# Mutating a minibinder against a staphylococcal TetR family regulator

The binder covers a mostly helical surface, where cysteines and aliphatic side chains lie among charged groups, beside a loop bearing a tyrosine. This surface belongs to a TetR family transcriptional regulator C-terminal domain-containing protein from Staphylococcus, and the 71-residue minibinder meets it with two helices.

Target sequence: MGHLFRCISCLNQVIFAKNEIYCINEKKSLAMINEFPIKPKNYKNRIDNIVSSLSMDEYKTKQSIEELRKIIEETNRL

Starting binder: SKAEIKRRLEAAADQVQDDIDDAQDDVDEAESGDLSSADAQENRLDAMEILQNFYELLELVQRAIEDIDNN

A model of the two together, with the target as the first chain:
Amino acid sequence: MGHLFRCISCLNQVIFAKNEIYCINEKKSLAMINEFPIKPKNYKNRIDNIVSSLSMDEYKTKQSIEELRKIIEETNRL
Amino acid sequence: SKAEIKRRLEAAADQVQDDIDDAQDDVDEAESGDLSSADAQENRLDAMEILQNFYELLELVQRAIEDIDNN
């Protein structure tokens, strides 16, 4: 549970770095990234879906793990 | 500034290393249990995949740090 959230926090920092922007307010990270030119496709929506799945149903954890791996791989190719 | 971005990435790398240790503990726990059921095997595989995600994430952060140093 907490592992996936920490992974998302780290991904956000990498995306900020790729856009050469320092993030002061982590609470607004997804909104800021949504306006960035360098980011994974549909990043905000994909992360929102992962987070909502974690909060409600551990059965969806496998799907979230797989989606997060895809996002990591896409971020690596940016 | 590049220095601020780099310090942020270095803190993220430190956190990811702690997350790797924690995820490795989860894998060790899953492997030490009874693996005779499909649910237990799936739980083990999920834990292993989480650990793999953190290893890939650490490499991603380290490359981002190197990119700052080279630019």

Every structure and binding outcome here comes from computation rather than experiment. Each mutant is built on the incumbent, the best design so far, and compared with it. Mutations are always in the binder, and residues with three-letter names are the target's unless marked otherwise.

1. Asparagine 53 to serine and leucine 57 to arginine alter the second helix. The asparagine hydrogen-bonds to the Ile65 backbone, and the leucine rests against Cys7, Cys10 and Leu11. When both are applied, predicted binding weakens sharply. No reliable pose emerges, plausibly because arginine brings a charge into a nonpolar patch, though serine may also fall short of the backbone.

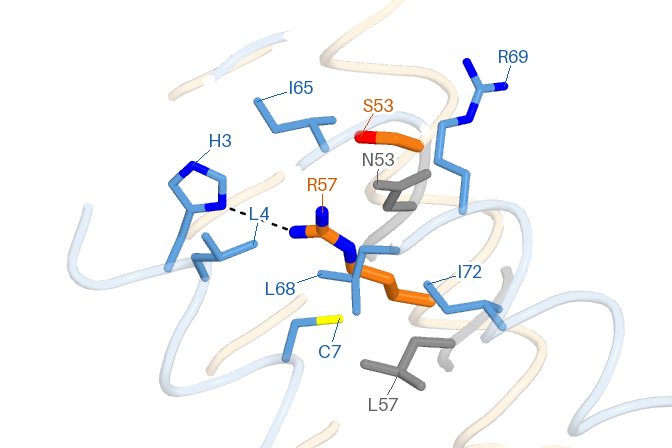
Leucine 57 to arginine and asparagine 53 to serine near target Cys7, Ile65 and Ile72, with old side chains gray, new ones orange and target residues blue. Only one of the repeated predictions is pictured each time, with dashes for its possible hydrogen bonds; some don't hold up in repeat predictions, and the text doesn't count them.

2. Valine 16 to tryptophan enlarges a residue touching Cys10, while glutamate 49 to lysine reverses a charge beside Ile65 and Glu66. Should the binder carry both, its predicted affinity will fall. Its placement becomes uncertain. Lysine ought to suit the nearby acid, so the bulky tryptophan is suspect, but the effects cannot be separated.

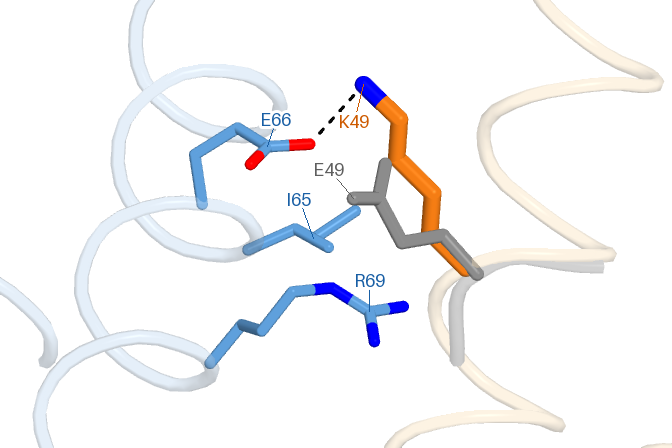
Glutamate 49 to lysine near target Ile65, Glu66 and Arg69.

3. Glutamate 49 to aspartate and asparagine 53 to proline change two neighbors of Ile65. Carrying them, the modelled complex appears about as stable as the incumbent, which stays. The aspartate only grazes Ile65, and the proline loses the hydrogen bond but lies against Ile65 and Arg69. That packing may offset proline's usual cost in a helix.

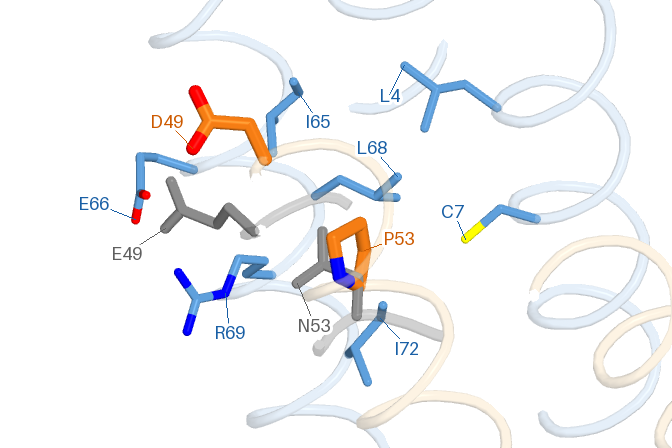
Asparagine 53 to proline and glutamate 49 to aspartate near target Ile65, Glu66 and Arg69.

4. Aspartate 19 to serine replaces a salt-bridge partner of Arg6, and glutamate 49 to tyrosine replaces the acid near Glu66. With these applied, predicted binding persists essentially unchanged, and neither is kept. Both new side chains make only slight contact. Losing an attraction and relieving a repulsion may roughly cancel.

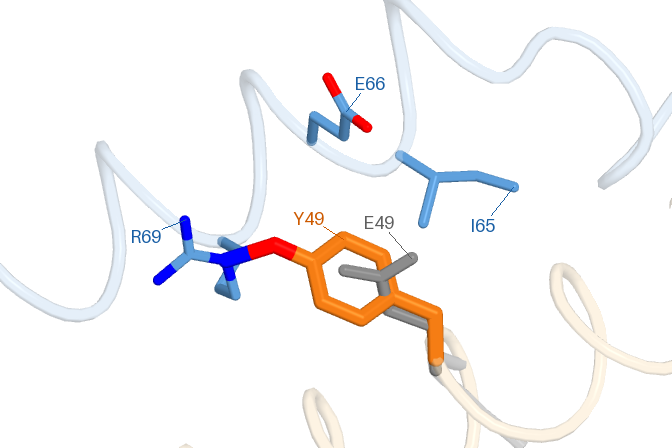
Glutamate 49 to tyrosine near target Ile65, Glu66 and Arg69.

5. Leucine 9 to phenylalanine changes a contact with Val14 and Ala17, and glutamate 49 to arginine changes one with Ile65. Should the binder carry this pair, its computed affinity will fall steeply. No convincing complex forms. The rigid ring may fit poorly where leucine sits, although arginine could share the blame.

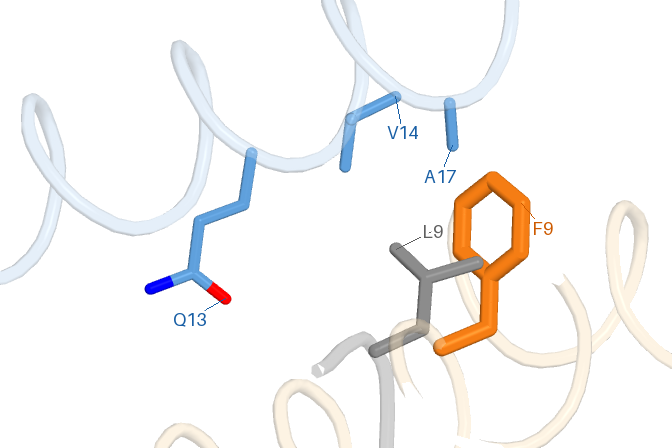
Leucine 9 to phenylalanine near target Gln13, Val14 and Ala17.

6. Aspartate 26 to alanine removes a group that hydrogen-bonds to His3, while valine 61 to leucine lengthens a side chain that scarcely reaches Cys10 and Val14. Carrying both, the modelled complex appears more stable, and this mutant becomes the incumbent. The alanine makes no lasting contact, but the leucine now settles against Cys10 and Val14. Filling that nonpolar gap is the likelier benefit, though neither mutation is tested alone.

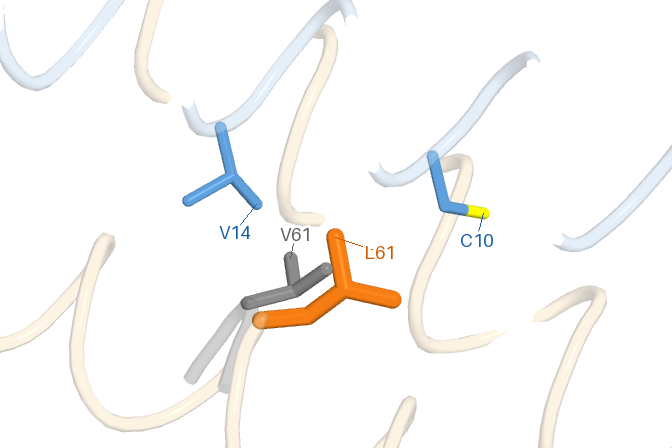
Valine 61 to leucine near target Cys10 and Val14.

7. Aspartate 19 to arginine reverses the charge paired with Arg6, and leucine 60 to proline replaces a contact with Val14, Thr75 and Asn76. When they are applied, binding is expected to weaken greatly. The binder finds no dependable position, perhaps because arginine repels Arg6 while proline disturbs the second helix.

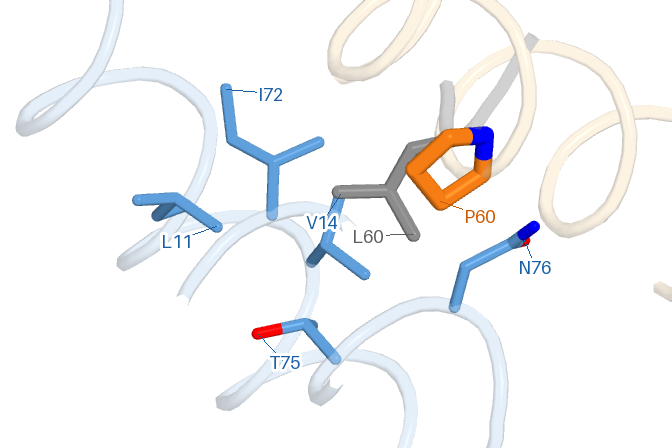
Leucine 60 to proline, overlaid on the earlier pose, near target Val14, Thr75 and Asn76.

8. Phenylalanine 54 to tyrosine adds a hydroxyl to a ring lying against His3 and Arg6. Should the binder carry it, its predicted affinity will rise, so it joins the incumbent. The ring keeps both contacts and gains a hydrogen bond to His3. The benefit probably comes from adding a polar interaction without giving up packing.

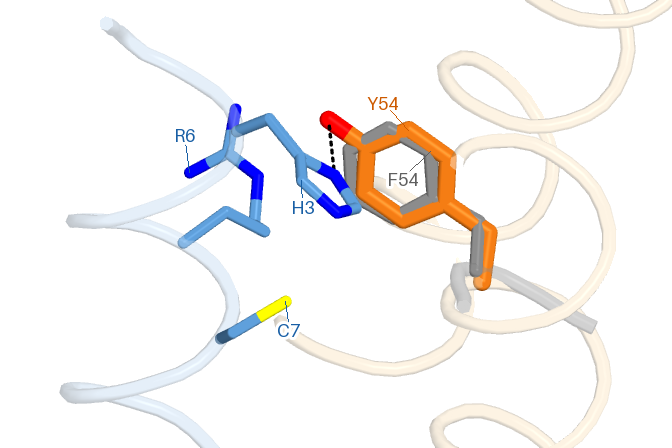
Phenylalanine 54 to tyrosine near target His3, Arg6 and Cys7.

9. Isoleucine 50 to threonine puts a smaller, more polar residue at a contact with His3 and Ile65. Carrying it, the modelled complex appears far less stable than the incumbent. Threonine loses Ile65 and merely brushes His3, and binder Asn53 also lets go of His3. Isoleucine's nonpolar bulk seems to support the neighboring hydrogen bond.

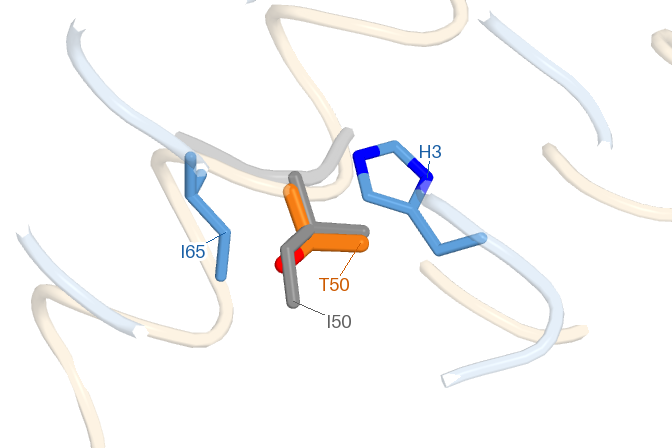
Isoleucine 50 to threonine near target His3 and Ile65.

10. Lysine 2 to arginine alters a contact with Tyr22 in the loop, and leucine 60 to tyrosine alters one with Ile72, Thr75 and Asn76. When both are applied, computed binding weakens markedly. No trustworthy pose results. Since the first exchange is conservative, crowding by the new ring is the more plausible cause.

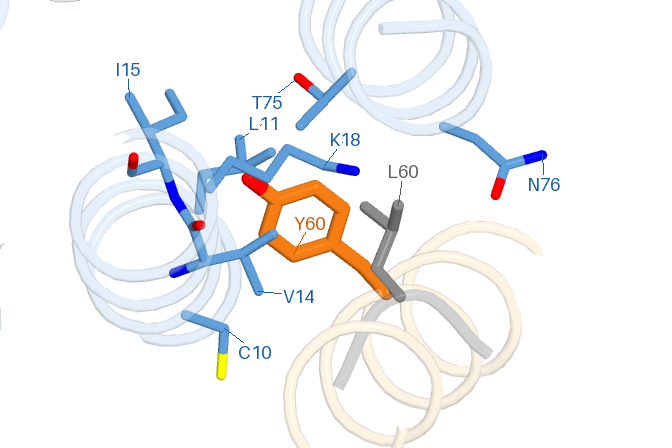
Leucine 60 to tyrosine, overlaid on the earlier pose, near target Leu11, Val14 and Asn76.

11. Glutamate 49 to lysine, beside Ile65 and Glu66, now accompanies alanine 64 to proline, at a contact with Val14. Should the binder carry them, its predicted affinity will drop a long way. The bound arrangement is unresolved. Proline may distort the helix here, but lysine is not cleared, having also featured in the second mutant.

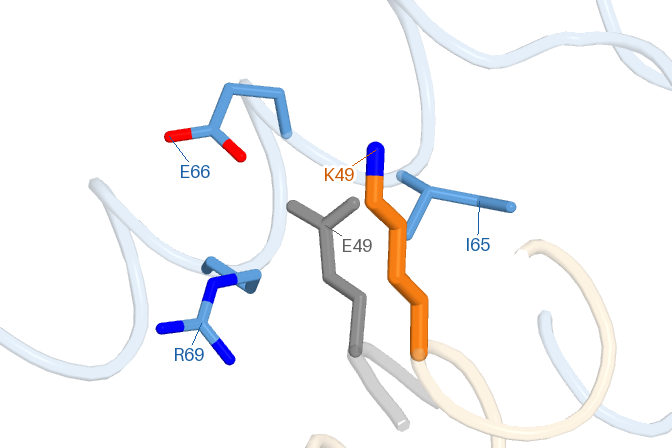
Glutamate 49 to lysine beside target Ile65, Glu66 and Arg69.

12. Asparagine 53 to aspartate charges a residue that hydrogen-bonds to His3 and the Ile65 backbone. Carrying it, the modelled complex appears about as stable as the incumbent, and the mutation is set aside. Aspartate retains His3 and forms a salt bridge with Arg69, but gives up the backbone bond and a contact with Ile72. The trade seems even.

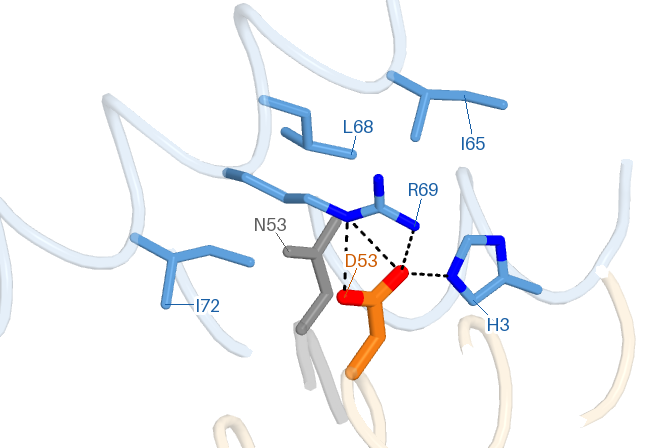
Asparagine 53 to aspartate near target His3, Ile65 and Arg69.

13. Aspartate 46 to glycine removes an acid that pairs with Lys62 but lies near Glu58. Leucine 60 to alanine trims the side chain touching Ile72, Thr75 and Asn76. When these are applied, predicted binding strengthens, and both enter the incumbent. Glycine makes no steady contact, while alanine meets Val14, and the backbones of binder Ala60 and binder Glu56 hydrogen-bond to Asn76. A smaller residue may let the helix sit closer, though relief of repulsion from Glu58 could also contribute.

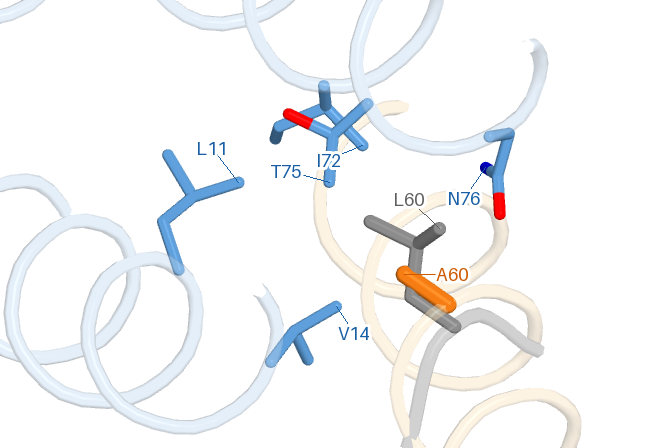
Leucine 60 to alanine near target Val14, Ile72 and Asn76.

14. Valine 16 to isoleucine enlarges a residue now touching Arg6, and asparagine 71 to glutamine extends the terminal residue, which skims Glu20. Should the binder carry both, its computed affinity will fall sharply. It docks differently, with isoleucine against Cys7 and glutamine free of lasting contact. Together with the earlier tryptophan, this suggests little spare room at position 16.

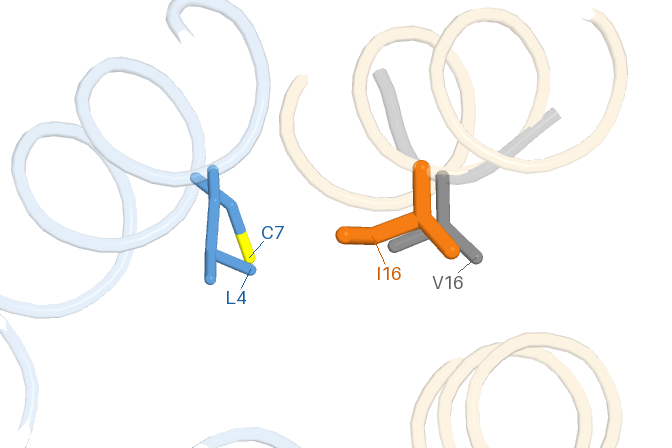
Valine 16 to isoleucine, with the binders superimposed, near target Leu4 and Cys7.

15. Aspartate 19 to lysine reverses the first helix's charge at its salt bridge with Arg6. Carrying it, the modelled complex appears much less stable than the incumbent. Lysine finds no steady partner, and binder residues Gln15, Val16 and Tyr54 all lose Arg6. Neutral serine is tolerated in an earlier pair, so repulsion probably matters beyond the missing bridge.

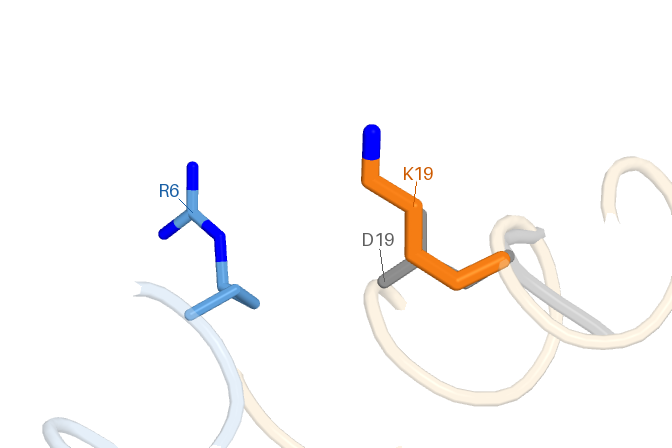
Aspartate 19 to lysine near target Arg6.

16. Glutamate 4 to isoleucine changes a residue that hardly reaches Ile24, and isoleucine 68 to histidine changes one resting on Tyr22. When both are applied, binding is expected to weaken. The new isoleucine meets Tyr22, but histidine disengages, the binder shifts, and binder Arg8 loses its salt bridge to Glu26. The new nonpolar contact apparently cannot make up for those losses.

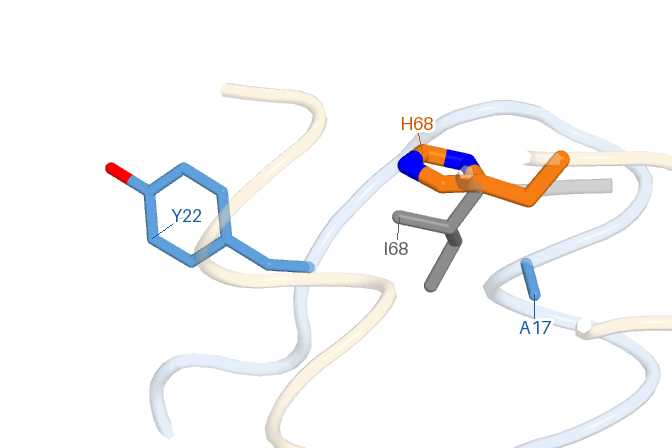
Isoleucine 68 to histidine near target Ala17 and Tyr22.

17. Leucine 9 to tryptophan enlarges a residue against Gln13, while arginine 63 to aspartate replaces a hydrogen-bond donor to the Asn76 backbone. Should the binder carry these, its predicted affinity will fall. It adopts another pose, with aspartate unengaged and tryptophan against Leu11, Val14, Ile72, Thr75 and Asn76. The large ring may be competing for the surface that the second helix otherwise covers.

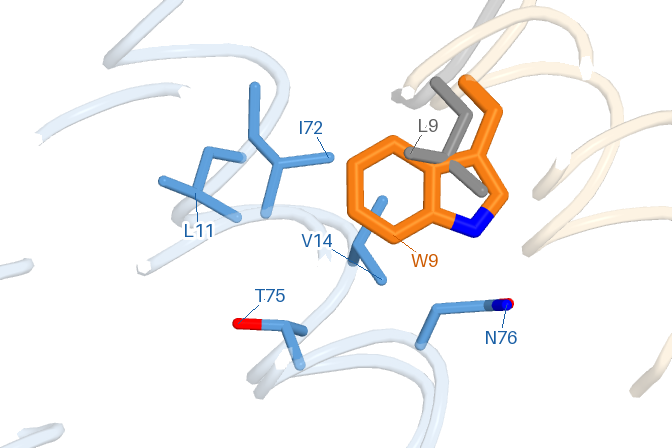
Leucine 9 to tryptophan, with the binders superimposed, near target Leu11, Val14 and Ile72.

The best design overall is mutant 13, which is predicted to bind far better than the start. It carries aspartate 26 to alanine, aspartate 46 to glycine, phenylalanine 54 to tyrosine, leucine 60 to alanine and valine 61 to leucine, and its interface is modelled with confidence.

Final binder: SKAEIKRRLEAAADQVQDDIDDAQDAVDEAESGDLSSADAQENRLGAMEILQNYYELLEALQRAIEDIDNN

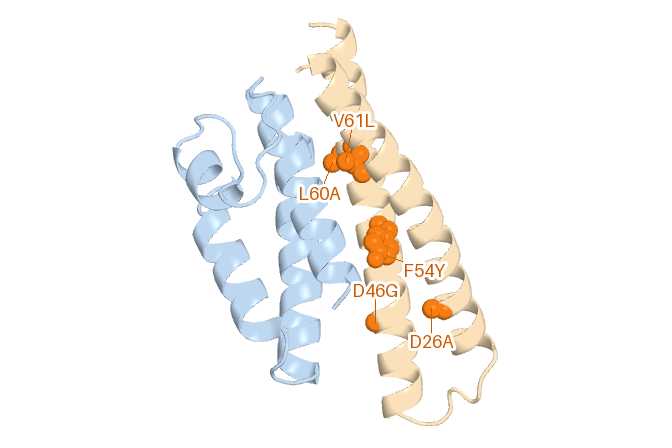
The whole final complex, with the target pale blue, the binder pale orange and side chains that differ from the start as orange spheres.

Against this target, the predictions favor a closely fitted nonpolar face on the binder's second helix: isoleucine at 50 against His3 and Ile65, leucine at 57 against Cys7, Cys10 and Leu11, and leucine at 61 against Cys10 and Val14. Small alanines at 60 and 64 suit the approach to Val14, and isoleucine at 68 covers Tyr22.

Around that core, they favor tyrosine at 54 to hydrogen-bond with His3 and an acid at 19 facing Arg6, with arginine at 8 pairing with Glu26. Positions 49 and 53 accept some substitutions without gain. The clearest things to avoid are a positive charge at 19 and a smaller polar residue at 50. Paired mutations also argue, less directly, against a charge at 57, extra bulk at 9, 16 or 60, a basic residue at 49, and proline at 60 or 64.